Client: How does my starting design, a 63-residue minibinder, sit on its target, a flavodoxin-like domain-containing protein from Lactobacillaceae?

Target sequence: MDAIRYYSRTGNTEKLANMLGNQLKIEAKSIDTPLTGTVDRLYLGGGIYNLNVDERLKQFARNLDPKQVKEVFLFGTSGSLFTVGKQLTKILDQKHIKVAKDHLYLHGLMPKMGNINQHQQAEIKGFAKETVTE

Starting design: QTREELAAEMNRLDRRMDAAGSREEFYRIFREKVRRLQAAGLFDEDDLREATAQARKRWRQRQ

Folding the sequences together gives this model.
Amino acid sequence: MDAIRYYSRTGNTEKLANMLGNQLKIEAKSIDTPLTGTVDRLYLGGGIYNLNVDERLKQFARNLDPKQVKEVFLFGTSGSLFTVGKQLTKILDQKHIKVAKDHLYLHGLMPKMGNINQHQQAEIKGFAKETVTE
Amino acid sequence: QTREELAAEMNRLDRRMDAAGSREEFYRIFREKVRRLQAAGLFDEDDLREATAQARKRWRQRQ
């Protein structure tokens, strides 16, 4: 099965996760919801806050079981030049969990559920399609 | 300069990148964001490589 898990302080990553879920036909859930069973594709996402990745998202990644999760697809939002990709990939690599090379990052969102424009919506759709055909 | 102040500055510059009227202005602002993060000691070569790839994608999507 496939799953979506996110951490969002401002709602922007939640909105992205929900739109991704609509494309994948999967309900997006926060990292407060544990994974159940074997997960073939885990879509894991978060934002950048104070130029950093939130510890709760990092701890969720550290707690992932490589026997349960076969591949992780990273996504997120950011108003800086940082993404969750660097730190989360390092954590997941150390656990020997496969991290897909294609990541989905959106920038320029307004605070509190900024608008996701048509070009960004097309990017979300393309990312969802590409990850399913890999 | 505190980390909070730098983060706020990065967000402000990010909105200016979205509002840029030309490729030249867009990348000028991008380079300013890089310069400030490097000066703060927060931005290594891996960060630059990733940020550059994301900036190229972001500009392409405006076309």

Consultant: All structures and outcomes here are computed, with nothing measured in a lab. The binder uses three helices. The first lies against the target's loops at Asn50, Leu51, Gly79, Ser80 and Gly108. The second and the loop after it surround target Leu81 and Phe82 with mostly hydrophobic side chains. Binder Asp44 and Asp47 form salt bridges with target Lys86, and the third helix continues toward target His107, His119 and Glu123.

Client: What does A7M/D47F do?

Consultant: It scores far below the start, with no reliable binding arrangement. Originally, Ala7 in the binder's first helix rests against target Asn50 and Leu51, while Asp47 in the third meets target Phe82 and Lys86. Methionine may crowd the former site, and phenylalanine cannot keep the salt bridge at the latter. Either mutation could be responsible.

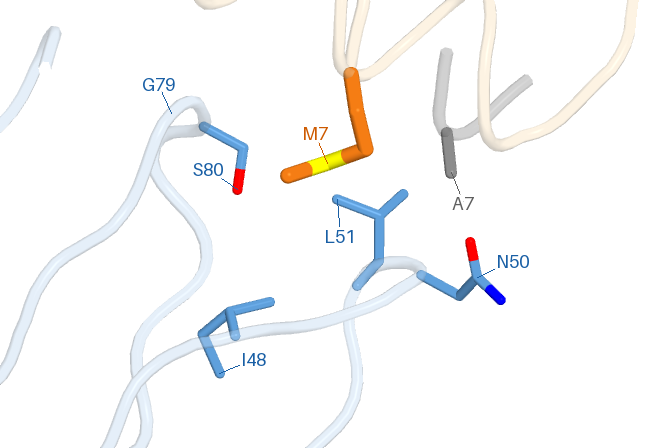
A7M near target Asn50, Leu51, Gly79 and Ser80, with the old side chain gray, the new one orange and target residues blue. Only one of the repeated predictions is pictured each time, with dashes for its possible hydrogen bonds; the description keeps to bonds found in a majority of the models.

Client: And L42V, in the binder's loop?

Consultant: It is predicted to be tolerated, without a gain, so the start is retained. Leucine only grazes target Leu51 and Phe82, and the shorter valine grazes just Phe82. There seems to be little contact to lose.

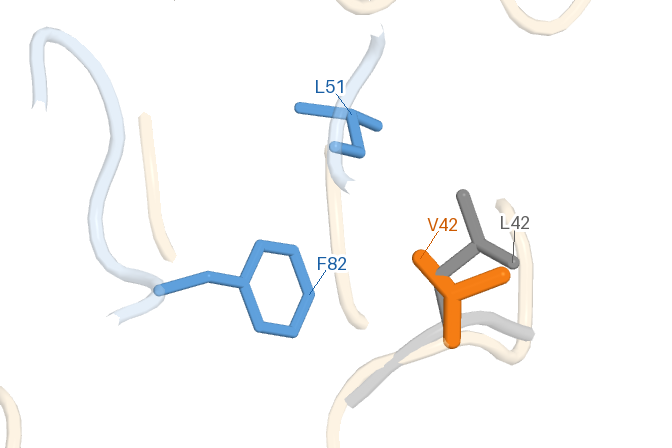
L42V beside target Leu51 and Phe82.

Client: How about E4Q/L37F?

Consultant: The modelled interface deteriorates sharply. In the binder's first helix, Glu4 hardly reaches target Asn50, whereas Gln4 hydrogen-bonds to it through its own backbone. In the second, Leu37 contacts target Leu81 and Phe82, but Phe37 meets Leu51, Ser80 and Leu81. Target Phe82 also loses binder Asp47 and gains Leu42. The larger ring may upset the fit, though its effect is not isolated.

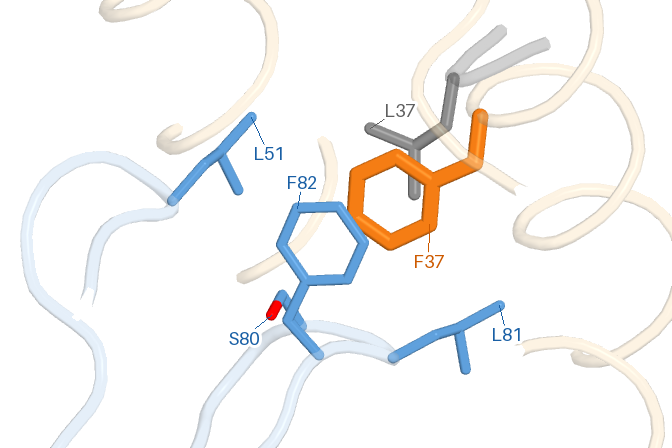
L37F among target Leu51, Ser80, Leu81 and Phe82.

Client: What happens with A7V alone?

Consultant: It is expected to reduce affinity. Valine touches target Asn50 and Leu51 as alanine does, but binder Arg3 loses its hydrogen bond to the Leu51 backbone. A branched side chain may hold the helix less snugly against this loop.

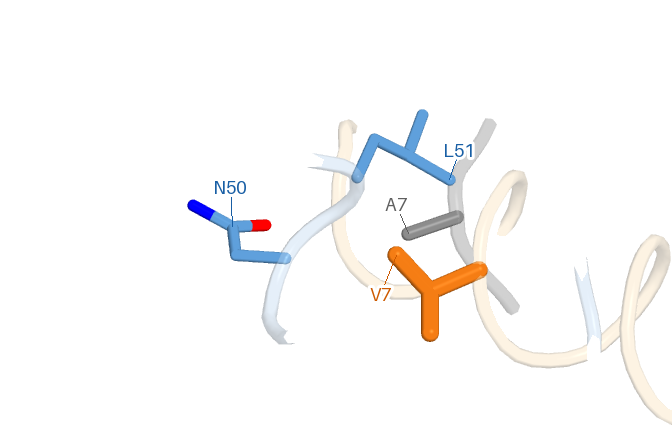
A7V next to target Asn50 and Leu51.

Client: And A7S/D18Q?

Consultant: This pair is predicted to be advantageous and becomes the best design so far. Binder Ser7 stays small and keeps the contacts with target Asn50 and Leu51. Farther along the first helix, Asp18 only brushes target His107 and Gly108, while the longer, neutral Gln18 settles against Gly108. That reach may help, but the two mutations cannot be credited separately.

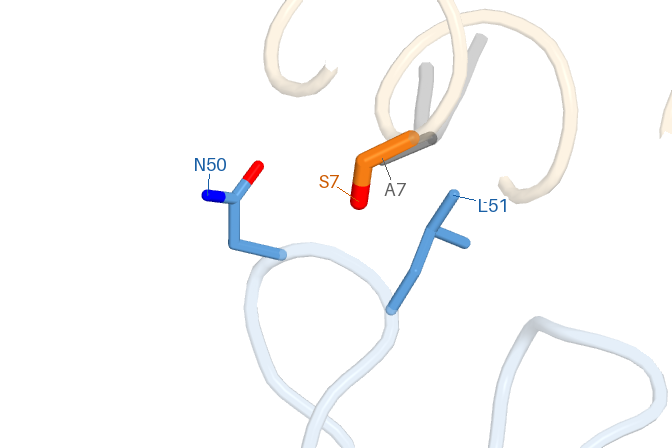
A7S next to target Asn50 and Leu51.

Client: What does adding K33M do?

Consultant: The modelled interface improves, and K33M is carried forward with A7S/D18Q. Lys33, in the binder's second helix, touches target Leu81 and hydrogen-bonds to the Gly79 backbone. Methionine gives up that bond and lies against Ser80 and Leu81. A flexible, uncharged chain probably suits the leucine's surroundings better. Binder Asn11 also gains a backbone-to-backbone hydrogen bond with target Gly79, although binder Met10 and Ala51 lose some packing.

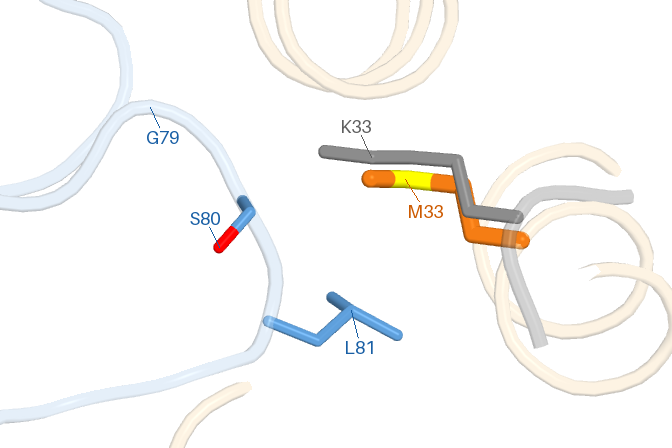
K33M beside target Gly79, Ser80 and Leu81.

Client: How does K57Y fare in the third helix?

Consultant: It scores about level with the best design so far and is not kept. Lysine's salt bridge to target Glu123 gives way to a hydrogen bond from tyrosine, and binder Arg58 gains a hydrogen bond to target His107. That charge pair appears replaceable.

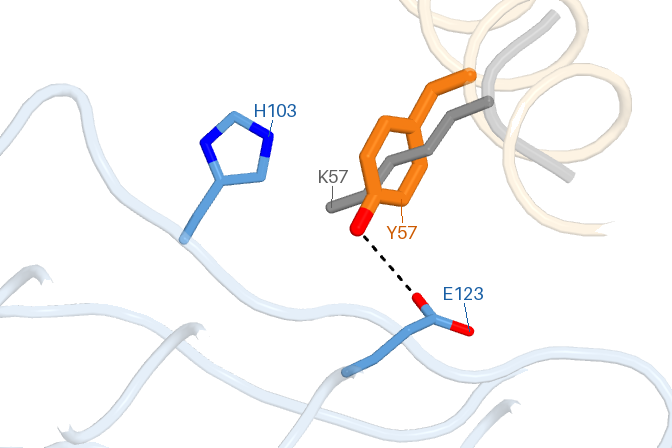
K57Y with target His103 and Glu123.

Client: And next door, R58Y?

Consultant: That is predicted to be very damaging. Binder Arg58 leans on target His107, while tyrosine finds no lasting partner. The salt bridge from binder Lys57 to target Glu123 also goes, as does the backbone hydrogen bond from binder Gln61 to target His119. The long, flexible arginine may help seat this end of the helix.

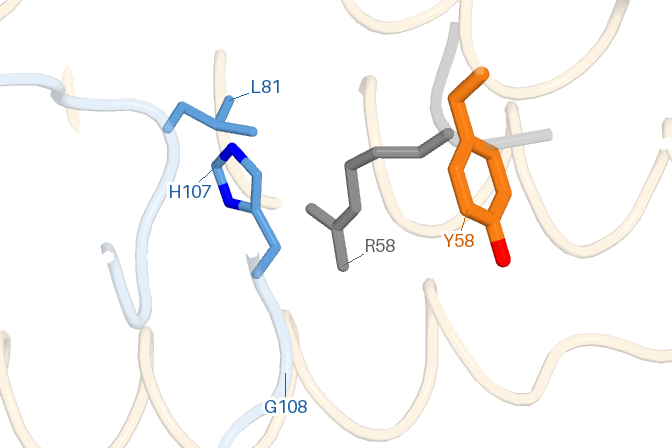
R58Y with target Leu81, His107 and Gly108.

Client: What about F30L/D44P?

Consultant: This design scores far below the best so far. In the binder's second helix, Phe30 covers target Leu81, which the smaller leucine scarcely reaches. In the binder's loop, proline removes the salt bridge from Asp44 to target Lys86 and restricts the backbone. The binder shifts, and new hydrogen bonds to target Ser80 apparently do not compensate. Either loss could matter.

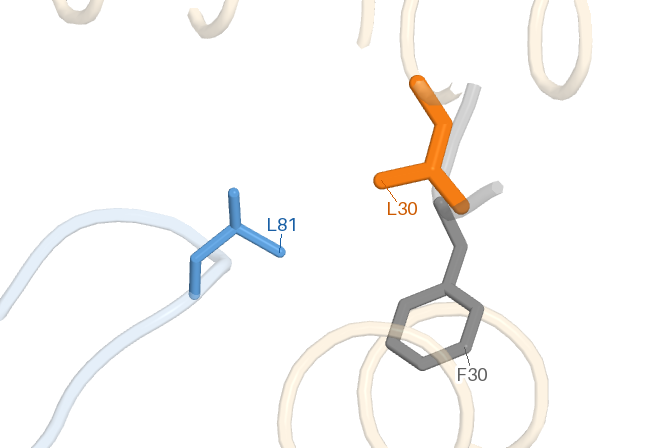
F30L beside target Leu81.

Client: What does D14H do in the first helix?

Consultant: It is expected to reduce affinity greatly. Binder Asp14 fits against target Gly79 and Ser80 and hydrogen-bonds to the Gly108 backbone. Histidine bonds to the Gly79 and Ser80 backbones instead and touches target His107. Meanwhile binder Asn11 loses Gly79, and binder Met33 loses Ser80. The ring seems to make its contacts at its neighbours' expense.

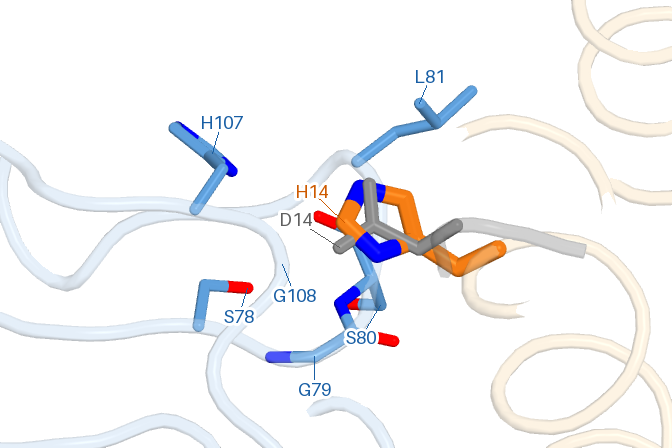
D14H among target Gly79, Ser80, His107 and Gly108.

Client: And R3L/E50D?

Consultant: The modelled interface deteriorates severely, and the binder can no longer be placed with confidence. Arg3, early in its first helix, rests on target Asn50 and Leu51 and hydrogen-bonds to their backbones, which a leucine side chain cannot do. Glu50, in its third helix, has no stable target contact. That makes R3L the likelier cause, although aspartate could also weaken the third helix.

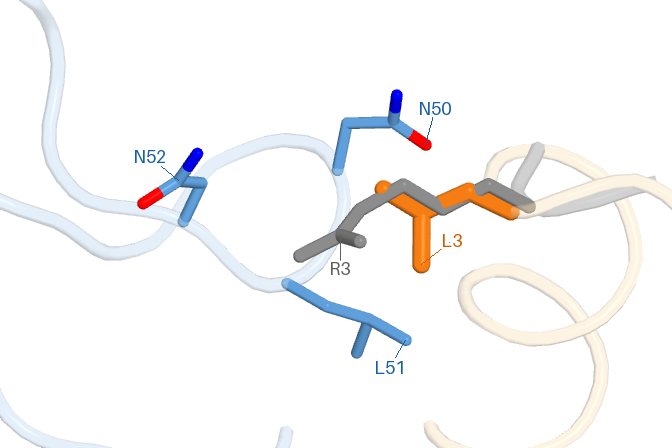
R3L laid onto the earlier design's pose, near target Asn50, Leu51 and Asn52.

Client: How does A51N turn out?

Consultant: It is predicted to be highly damaging, leaving no dependable pose. Ala51, in the binder's third helix, sits just at the edge of target Leu81. A larger, polar amide may be hard to accommodate beside that hydrophobic residue, but there are no reliable new contacts to confirm this.

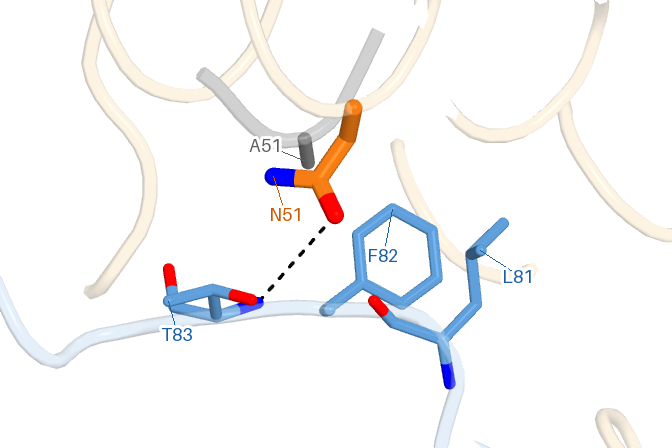
A51N near target Leu81, Phe82 and Thr83.

Client: What about Q54D, a turn along that helix?

Consultant: It is expected to enhance affinity and joins the best design so far. Binder Gln54 lies against target Tyr105, whereas aspartate hydrogen-bonds to target His107. Binder Asp14 gains a hydrogen bond to the same histidine, and both it and Gln18 now press against that residue. A short carboxylate plausibly helps organize this polar cluster, outweighing the lost salt bridge between binder Lys57 and target Glu123.

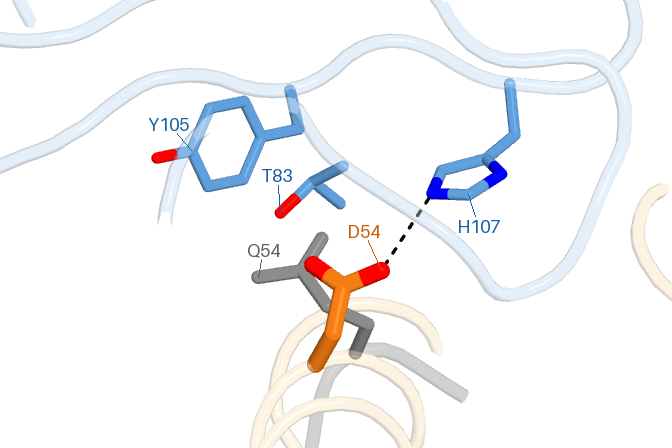
Q54D with target Thr83, Tyr105 and His107.

Client: And L6W?

Consultant: It scores far below the best design so far, with no trustworthy placement on the target. Leu6, in the binder's first helix, makes a hydrophobic contact with target Leu51. Tryptophan is also hydrophobic, so its bulk is the likely problem.

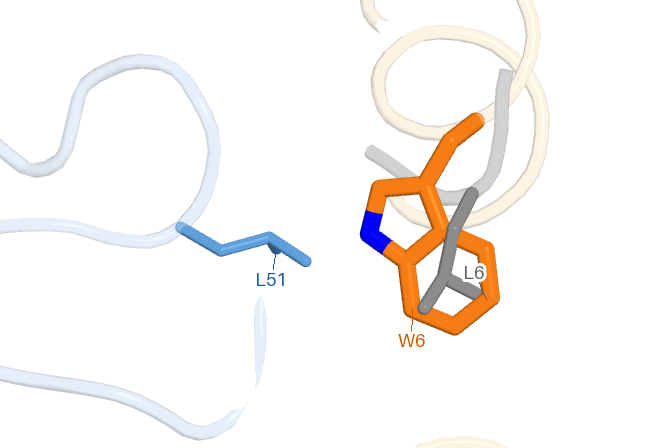
L6W laid onto the earlier design's pose, beside target Leu51.

Client: What happens with M10S/N11L in the same helix?

Consultant: Together they are predicted to be strongly damaging. Binder Met10 reaches target Leu51, but the short serine meets target Ser80 instead. Binder Leu11 preserves asparagine's packing and backbone bond with target Gly79, while binder Gln18 loses target Gly108. Reduced hydrophobic cover on Leu51 is a reasonable explanation, though N11L may contribute.

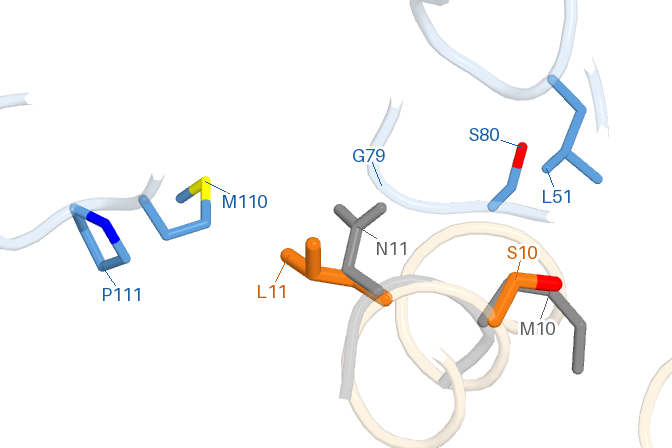
M10S/N11L with target Leu51, Gly79, Ser80, Met110 and Pro111.

Client: How about E4V?

Consultant: Predicted affinity is essentially unchanged, and the mutation is not adopted. Glutamate and valine both merely skim target Asn50, which suggests that this peripheral binder position does not need its charge.

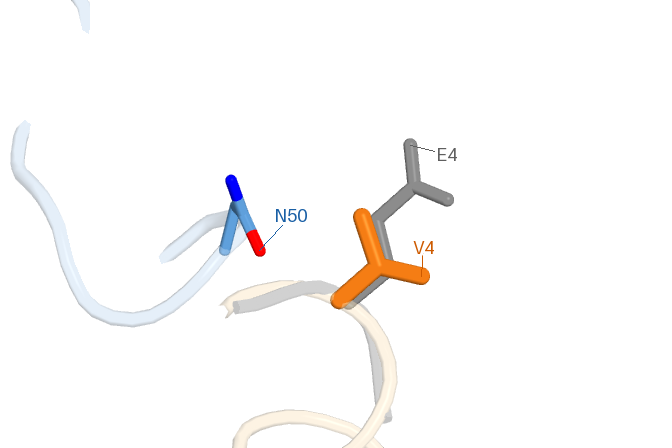
E4V near target Asn50.

Client: And E4N/A51V?

Consultant: The modelled interface deteriorates. Both original residues make only glancing contact, whereas binder Asn4 hydrogen-bonds to target Asn50 and binder Val51 presses on target Leu81. However, binder Leu37 and Phe43 lose their packing against Leu81, and binder Arg3 loses its packing against target Leu51. Valine may displace better partners, which would fit the A51N result, but E4N cannot be excluded.

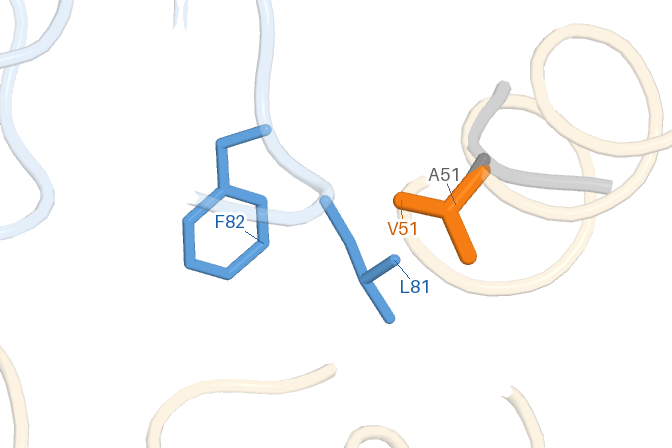
A51V beside target Leu81 and Phe82.

Client: What does Q61R do near the binder's C-terminus?

Consultant: It is predicted to be tolerated, with no clear benefit, so glutamine stays. Both residues touch target Glu123 and use their backbone to hydrogen-bond to target His119. Arginine adds a salt bridge to Glu123, but pairing with that charge again seems to matter little.

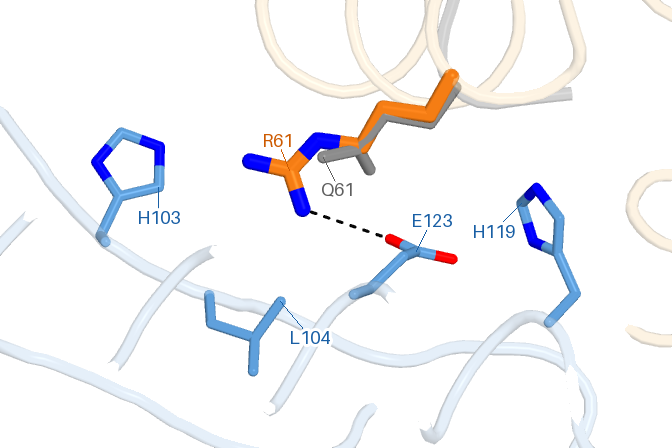
Q61R with target His103, Leu104, His119 and Glu123.

Client: Which design is best overall?

Consultant: The one carrying A7S/D18Q/K33M/Q54D. It scores far above the start and has a confidently predicted interface.

Final design: QTREELSAEMNRLDRRMQAAGSREEFYRIFREMVRRLQAAGLFDEDDLREATADARKRWRQRQ

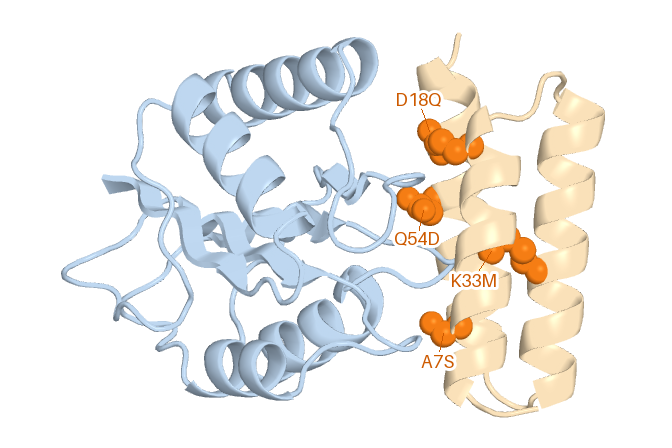
The whole final complex, with the target pale blue, the binder pale orange and the side chains of A7S/D18Q/K33M/Q54D as orange spheres.

Client: So what does this target want from a binder?

Consultant: The predictions favor closely fitted hydrophobic side chains around target Leu81 and Phe82, supplied by binder Met17, Phe30, Met33, Leu37 and Phe43, with the acidic Asp44 and Asp47 facing target Lys86. At target Asn50 and Leu51, they favor binder Arg3 for backbone hydrogen bonds, Leu6 and Met10 for packing, and a small residue at position 7. Around target His107 and Gly108, they favor a polar set on the binder: short aspartates at 14 and 54, plus Gln18 and Arg58. Several of these preferences rest on paired mutations or contacts alone and are less certain.

Binder positions 4, 42, 57 and 61 each tolerate a substitution without predicted gain. The predictions argue against extra bulk at binder positions 6, 7, 14 and 51, against tyrosine at 58, and possibly against a ring at 37. They favor new contacts that leave the surrounding fit to the target's loops largely intact.